The target was an HMA domain-containing protein from Thiodiazotropha, possibly a single domain of it: MNKVNSQVKLFLVLFLLSLSVQGGSLPKLNIRWNCGACTHNAKVIPLIRQAYRAEAQSSGRSISSSETAEVEIIDFRQRNPGTRVMLGIMAGKDRLGLRITYKDLEYYTSDTSANAIQGMNHLCAAVGAETYQQLAWATK

The starting binder was a 115-residue nanobody (VHH): QVQLQESGGGLVQPGGSLRLSCAASGSISSGYNLGWYRQPPGKQREWVATITDDGKTFYADSVKGRFAISRDNAKNTVYLQMNDLKPEDTAVYYCNAKRGRAQSWGQGTQVTVSS

Modelled complex:
């Protein structure tokens, strides 16, 4: 039963607010392509940013309007279905890798997938969540 | 998830070389990006190098040209060749294996670069 009465809904809202983490603001992300000749996918940047923001929201952390972390997409490979079908194992894997720079800190995070059904959402969610973890640690 | 164990650390003079090894308890041939991180004394852990599952390599600016990461999937091992070592390379070096949101870390091996 997805319906809850008013008291349960109010309790859930108050409970979620009480889970807020006390910490400094997280930087916003300046995400840009820097992968050489790789083919860009216009959905990648918004999906990474969405995953980062979702992690900040679920952890009770705010995102600064003035602090910025630089995020470079330095490795990106997305197979098309025809190439995977024709080449099989030799077609390789989908991959997304980010270099994250904030102040003096430099991090790398990535994800890979051989399964085209997982799609770009899973790769972007993984690297977006890791970007959150690294920057949350750096801004304690 | 795989278990990782580093080896090959030690004391070396500036300008010297070391080769670190990281043995994995299971296959690293499919879907794992492998990497090396280091934690200098009193500082946060920082990225050093990454090798993708298809062999592409990336390096932090501070080690580019001096360090080389490689992998041997048949031996379930990743290596870090460190050349022209400098005192600022002194750190505990950690191996990392990542697939999706799951990642494994080794115990670390100490590298000390000192006269």
């Amino acid at each position: 039963m997805n319906k809850v009465n008013s008291q349960v809904k109010l309790f859930l809202v108050l409970f979620l607010l009480s889970l807020s983490v006390q910490g400094g603001s997280l930087p916003k992300l300046n995400i840009r392509w820097n992968c050489g000749a790789c083919t860009h996918n216009a959905k990648v940047i918004p999906l990474i940013r969405q995953a980062y923001r979702a992690e900040a929201q679920s952890s009770g952390r705010s995102i600064s309007s003035s602090e910025t972390a630089e995020v470079e997409i330095i490795d990106f490979r997305q197979r098309n279905p025809g190439t995977r079908v024709m080449l099989g194992i030799m077609a390789g894997k989908d991959r997304l890798g980010l270099r994250i720079t904030y102040k003096d800190l430099e991090y790398y995070t990535s994800d890979t997938s051989a399964n085209a059904i997982q799609g770009m959402n899973h790769l972007c969610a993984a690297v977006g969540a890791e970007t959150y973890q690294q920057l949350a640690w750096a801004t304690k | 998830q795989v278990q990782l164990q580093e080896s090959g650390g030690g004391l070396v003079q500036p300008g010297g070389s070391l080769r670190l090894s990281c043995a994995a308890s299971g296959s690293i041939s499919s879907g794992y990006n492998l990497g090396w991180y280091r934690q200098p004394p009193g500082k946060q852990r920082e990225w050093v190098a990454t090798i993708t599952d298809d062999g592409k390599t990336f390096y932090a600016d501070s080690v580019k040209g001096r360090f080389a990461i490689s992998r041997d999937n048949a031996k379930n091992t990743v290596y870090l060749q460190m050349n022209d070592l400098k005192p600022e390379d002194t750190a505990v070096y950690y191996c990392n294996a990542k697939r999706g949101r799951a990642q494994s870390w080794g115990q670390g091996t100490q590298v000390t670069v000192s006269s």

The site centred on target strands bearing the aromatic Tyr107 and Tyr108, the polar run from Thr109 to Ser113, and the charged Asp75, Arg77, Arg95 and Arg99. Helical target residues from His122 to Ala138 bordered it. Residues were numbered sequentially along each chain, without an antibody numbering scheme. All structures and outcomes were computed, and none was measured in a laboratory. Each variant was made from, and compared with, the best design up to that point, called the working design.

The first variant, N33D/F58R, replaced binder Asn33 in CDR1, which hydrogen-bonded to target Ser110, and binder Phe58 in CDR2, which lay against target Ile74, Asp75 and Tyr108. Its predicted affinity came out far behind that of the working design. No reliable pose was obtained. Exchanging an aromatic ring and a neutral amide for charged groups may have disturbed both packing and hydrogen bonding, but the two effects could not be separated.

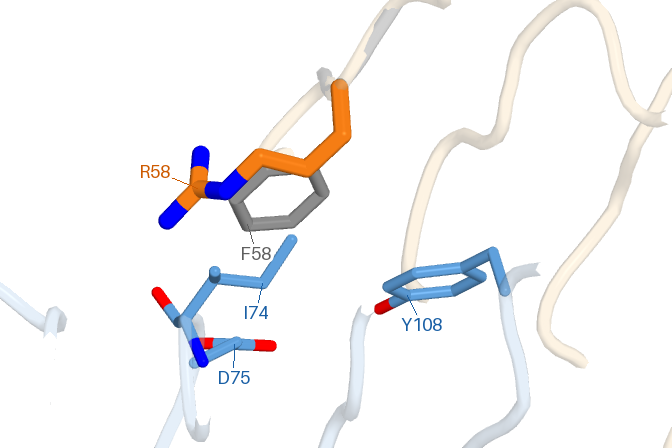
F58R is laid onto the earlier design's pose near target Ile74, Asp75 and Tyr108, with the old side chain gray, the new one orange and target residues blue. Here and below, any dashes link polar atoms that lie close in one sampled model; the text follows the consensus of the predictions, so the two can differ.

In G31R/T50V, the binder residues replaced were Gly31, whose backbone hydrogen-bonded to target Thr112, and Thr50, which rested on target Tyr108. Under these replacements, the modelled interface became neither stronger nor weaker, and the working design was retained. Binder Arg31 only grazed target Lys93, while Val50 kept the contact with target Tyr108. Valine has nearly the shape of threonine, which suggested that the hydroxyl group was dispensable there.

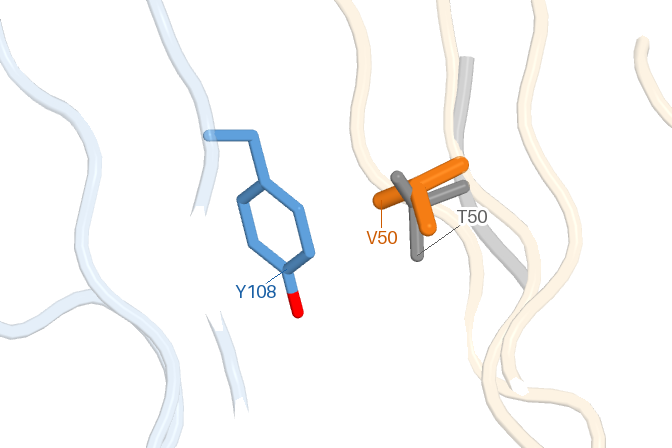
T50V is shown beside target Tyr108.

N33S/D53R shortened binder Asn33, the partner of target Ser110, and reversed the charge of binder Asp53, which formed a salt bridge with target Arg95. Given this pair, binding was expected to be greatly diminished. The binder could not be placed with confidence. Repulsion between the new arginine and target Arg95 was a plausible cause, although serine may also have been too short to preserve the hydrogen bond.

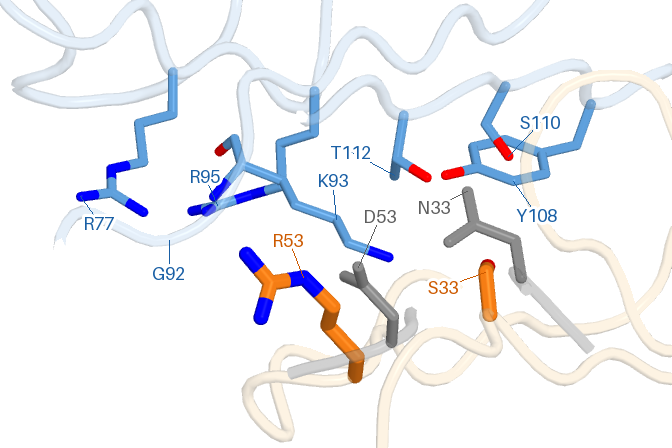
D53R and N33S are shown with target Arg77, Arg95, Tyr108 and Ser110.

T50R/T52A altered two threonines in the binder's CDR2, which touched target Tyr108 and Arg95, respectively. Versus the working design, the variant was predicted to be the weaker binder. Binder Arg50 still met target Tyr108 and formed a salt bridge with target Glu130, and framework Tyr37 and Arg45 gained contacts. However, binder Ala52 had no stable partner, and Asn33 lost its bond to target Ser110. The added interactions apparently did not repay these losses.

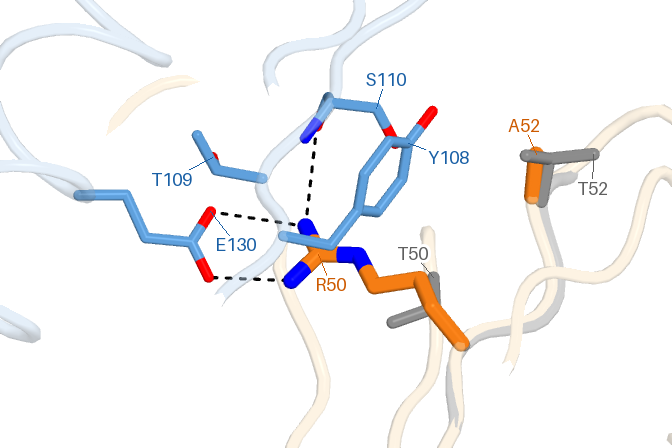
T50R and T52A are shown with target Tyr108, Ser110 and Glu130, the old binder laid onto the new pose.

N33H/T52M put larger side chains in place of binder Asn33, bonded to target Ser110, and binder Thr52, next to target Arg95. Applied to this binder, the pair was predicted to be highly detrimental to binding. No dependable model of the complex emerged. Crowding against the target strands was possible, but there were no contacts from which to judge it.

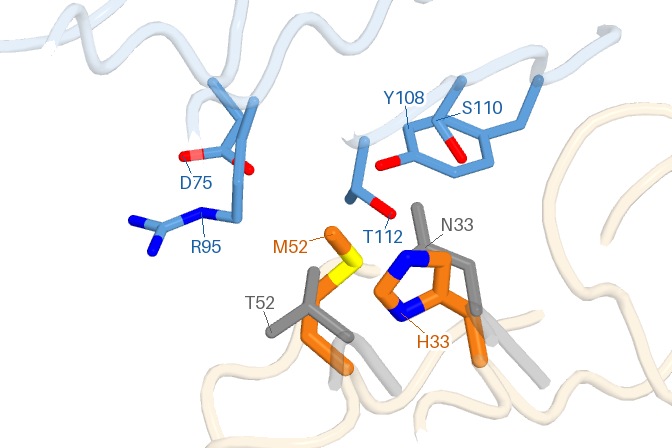
N33H and T52M are shown near target Asp75, Arg95 and Ser110.

T50I/D53Y enlarged binder Thr50, which sat against target Tyr108, and removed the carboxylate through which binder Asp53 paired with target Arg95. The variant was computed to lose much of its affinity, and its position on the target was uncertain. Like N33S/D53R, it lacked an acid at binder position 53, which pointed to the salt bridge as important, although neither variant changed that residue alone.

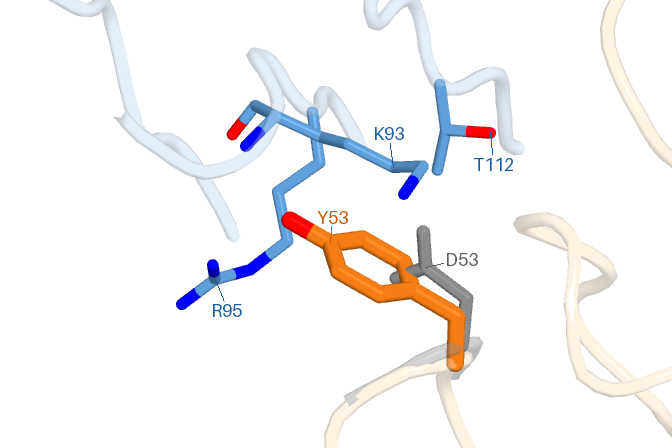
D53Y is shown with target Lys93, Arg95 and Thr112.

N33L/F58H replaced the binder amide that bonded to target Ser110 and the binder phenyl ring that covered target Ile74, Asp75 and Tyr108. Set against the working design, its predicted affinity came out behind. The modelled pose was too uncertain to interpret. A leucine side chain cannot form hydrogen bonds, and histidine is smaller and more polar than phenylalanine, so either replacement could have been responsible.

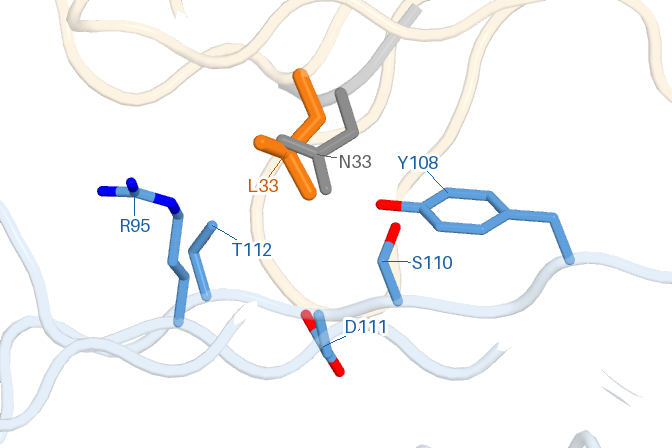
N33L is shown among target Arg95, Tyr108, Ser110 and Thr112.

S30Q/G100L changed binder Ser30, in marginal contact with target Lys93, and CDR3 Gly100, whose backbone hydrogen-bonded to target Asp111. Under this pair, the predicted interface became weaker. Binder Gln30 remained peripheral, while Leu100 kept the backbone bond and added packing against target Asp111 and Ala126. Binder Lys98 also gained packing with target Glu130. These contacts did not explain the decline, though placing a nonpolar side chain against a carboxylate may have carried a desolvation cost.

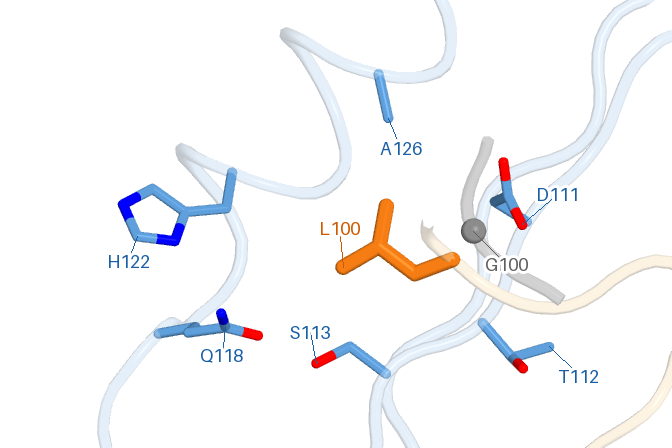
G100L is shown with target Asp111, Thr112, His122 and Ala126.

T52S/R101N removed a methyl group from binder Thr52, which leaned on target Arg95, and the charge from binder Arg101, which brushed target Glu55 and Ala126. Given these replacements, diminished binding was expected. Binder Ser52 made only faint contact with target Asp75 and Arg95, and binder Asn101 made none consistently. Looser packing in CDR2 or the loss of a weak charge attraction in CDR3 might have accounted for the result.

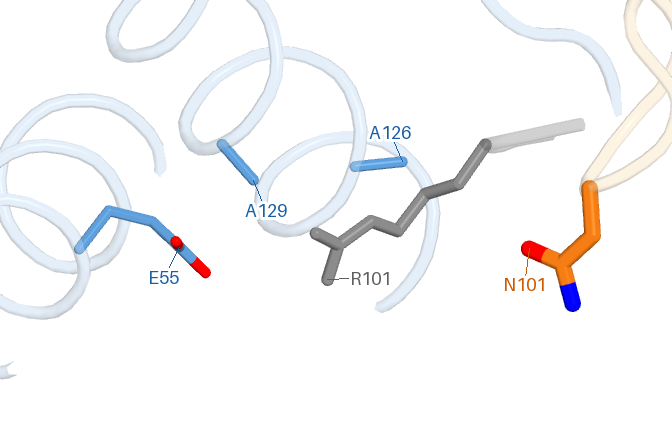
R101N is shown near target Glu55, Ala126 and Ala129.

S30Q/T50F lengthened binder Ser30, just within reach of target Lys93, and put an aromatic ring in place of binder Thr50, against target Tyr108. Versus the working design, this variant was predicted to be much the weaker binder. It yielded no trustworthy pose. Because binder position 30 lay at the edge of the interface, the likelier cause was that the rigid phenyl ring did not fit beside target Tyr108.

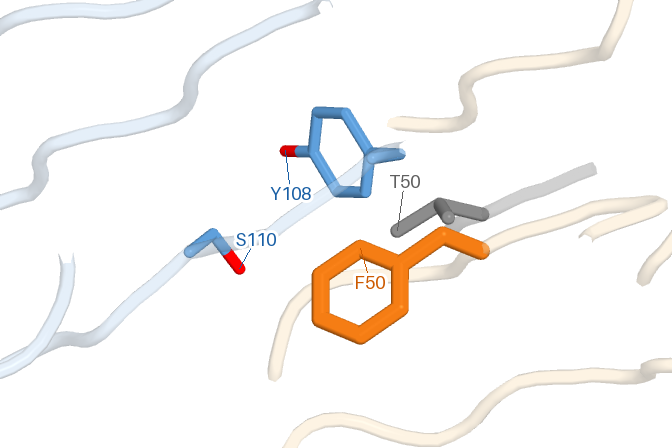
T50F is shown beside target Tyr108 and Ser110.

T50V/G100H combined replacements at binder Thr50, on target Tyr108, and binder Gly100, bonded through its backbone to target Asp111. The pair was predicted to benefit binding, and the variant became the working design. Binder Val50 stayed on target Tyr108, while binder His100 hydrogen-bonded to target Thr112 through its backbone and reached that residue's backbone with its side chain. T50V had been part of a neutral pair earlier, so these polar contacts were the more plausible source of the gain, although G100H was not tested alone.

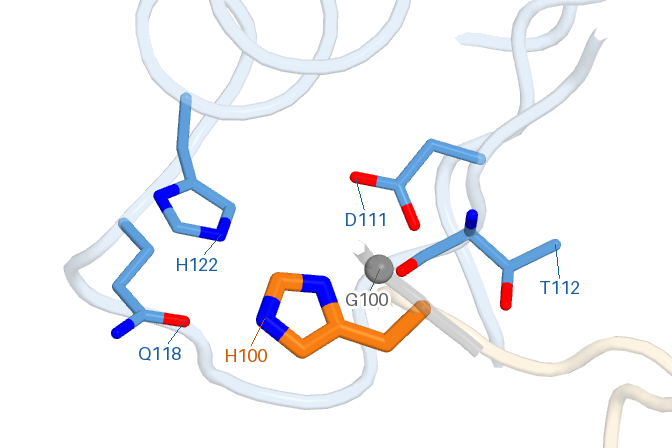
G100H is shown with target Asp111, Thr112, Gln118 and His122.

T52L/T57I introduced hydrophobic side chains at binder Thr52, which contacted target Arg95, and binder Thr57, which had no persistent target contact. The variant was computed to gain affinity, and both replacements were carried forward. Binder Leu52 packed against target Asp75. In the binder framework, Tyr37 gained contact with target Tyr107, and Gln44 reached target Leu105 and hydrogen-bonded to the backbone of target Gln134. Binder Asp54 meanwhile lost a salt bridge to target Arg77. These distant changes suggested that the nanobody had settled differently, bringing its framework closer to the target.

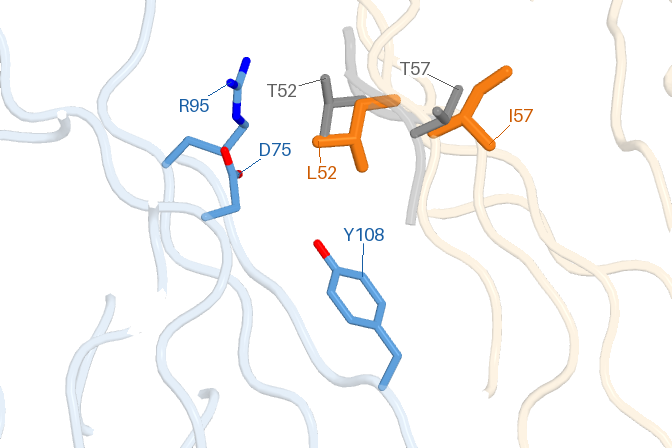
T52L and T57I are shown with target Asp75, Arg95 and Tyr108.

V50T/K56R restored threonine at binder Val50, on target Tyr108, and replaced binder Lys56, which formed a salt bridge with target Asp75 near the like-charged target Arg95. Its predicted affinity came out about even with that of the working design, which was kept. Binder Thr50 and Arg56 preserved those interactions, and the arginine also packed against target Arg95. Framework contacts were redistributed, with target Gln134 bonding to binder Tyr37 instead of Gln44. Conservation of shape at one position and charge at the other probably explained the tolerance.

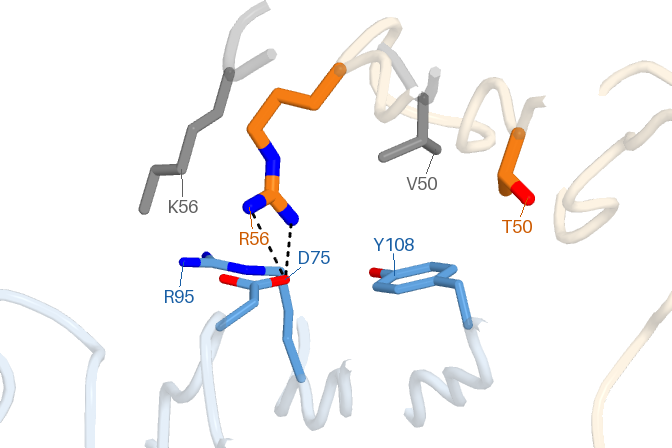
K56R and V50T are shown near target Asp75, Arg95 and Tyr108.

G31Y/H100Q replaced binder Gly31, which by then only skimmed target Lys93, and binder His100, hydrogen-bonded to target Thr112. Under these replacements, the modelled interface became stronger, and the variant was adopted as the working design. Binder Gln100 lay against target Thr112 and Ser113 without the former hydrogen bonds, and binder Tyr31 had no stable contact. However, the neighbouring Tyr32 gained packing against target Arg95 and Thr112, and binder Asp54 regained its salt bridge with target Arg77. Replacing a flexible glycine may have helped position CDR1, but the gain could not be assigned to either replacement.

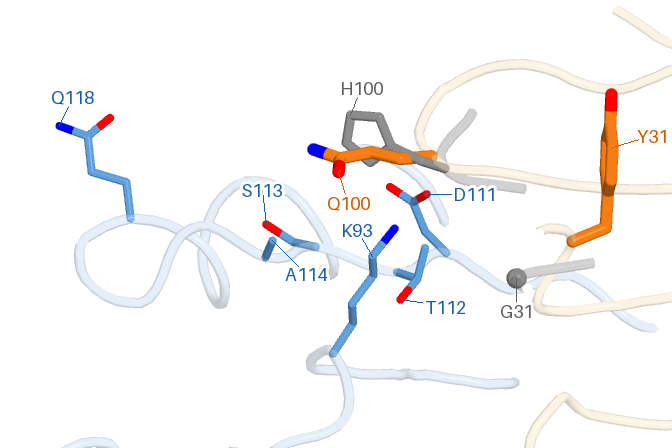
H100Q and G31Y are shown with target Lys93, Asp111, Thr112 and Ser113.

Q100H/R101G changed adjacent binder residues in CDR3: Gln100, against target Thr112 and Ser113, and Arg101, which now rested on target His122. Given this pair, binding was expected to be essentially unaltered, and the working design stood. Binder His100 hydrogen-bonded to the backbone of target Thr112, while binder Gly101 had no lasting contact. Either the arginine's packing contributed little, or the recovered hydrogen bond offset its loss.

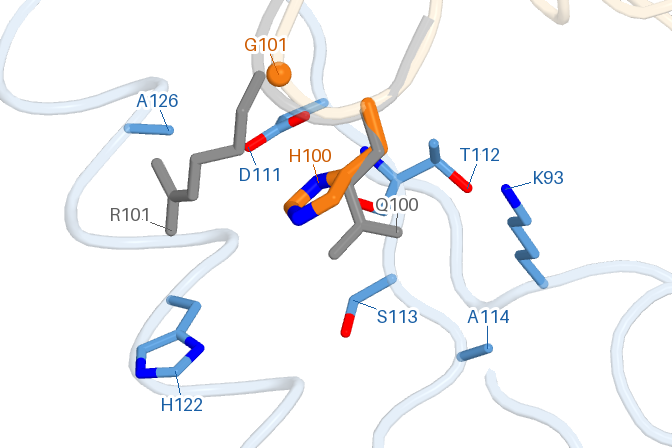
Q100H and R101G are shown with target Thr112, Ser113 and His122.

Y32H/L52A made two binder side chains smaller. Tyr32 had packed against target Arg95 and the stretch from Ser110 to Thr112, hydrogen-bonding to Ser110 and Asp111, while binder Leu52 had touched target Asp75 and Arg95. Versus the working design, the variant was predicted to be about as good a binder, and it was not carried forward. Binder His32 kept much of the packing and a bond to target Ser110, whereas binder Ala52 scarcely reached target Arg95. Binder Lys98 lost its salt bridge to target Glu130 and moved its hydrogen bond from the backbone of target Ser110 to that of Tyr108. The backbone of binder Arg101 gained a bond to target Asp111. These adjustments may have compensated for the smaller side chains.

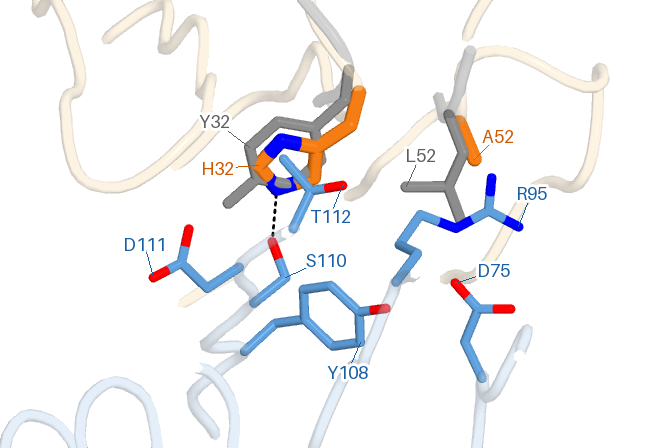
Y32H and L52A are shown with target Asp75, Arg95, Ser110 and Thr112.

The best design overall carried G31Y/T50V/T52L/T57I/G100Q and was predicted to bind far better than the starting nanobody, with a confidently modelled interface. Its sequence was: QVQLQESGGGLVQPGGSLRLSCAASGSISSYYNLGWYRQPPGKQREWVAVILDDGKIFYADSVKGRFAISRDNAKNTVYLQMNDLKPEDTAVYYCNAKRQRAQSWGQGTQVTVSS

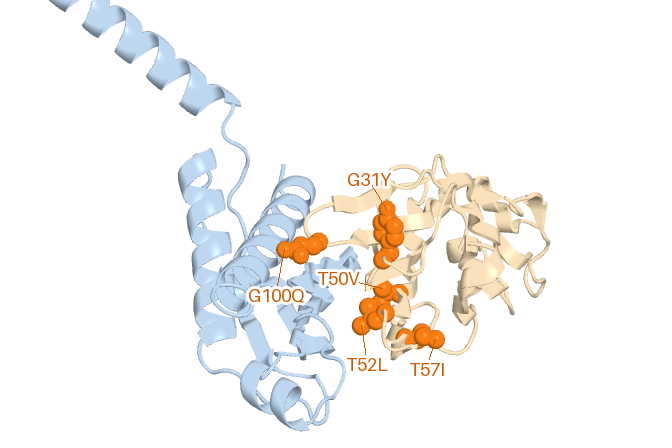
The whole final complex is shown with the target pale blue, the binder pale orange and the side chains that differ from the start as orange spheres.

Taken together, the predictions favored a binder that covered target Tyr107 and Tyr108 and matched the charges around them. Binder Tyr37, Trp47 and Val50 supplied that cover, with Phe58 on target Ile74 and Asp75 and binder Gln44 reaching the target helix. Binder Asp53 and Asp54 met target Arg77 and Arg95, and binder Asp61 met target Arg99. Binder Lys43, Lys56 and Lys98 paired with target Asp104, Asp75 and Glu130, respectively. Along the polar target strand, the favored binder residues were a hydrogen-bonding ring at position 32, asparagine at 33, and glutamine or histidine rather than leucine at 100. Position 50 suited the compact valine or threonine, and position 56 accepted lysine or arginine. Leucine at 52 accompanied a predicted gain but did not appear essential, and any benefit from binder Tyr31 or Ile57 was probably indirect.

The predictions disfavored every variant that replaced binder Asn33, Asp53 or Phe58, or that put a side chain larger than valine at position 50. Because all replacements were made in pairs, these were inferences from recurring patterns rather than isolated effects.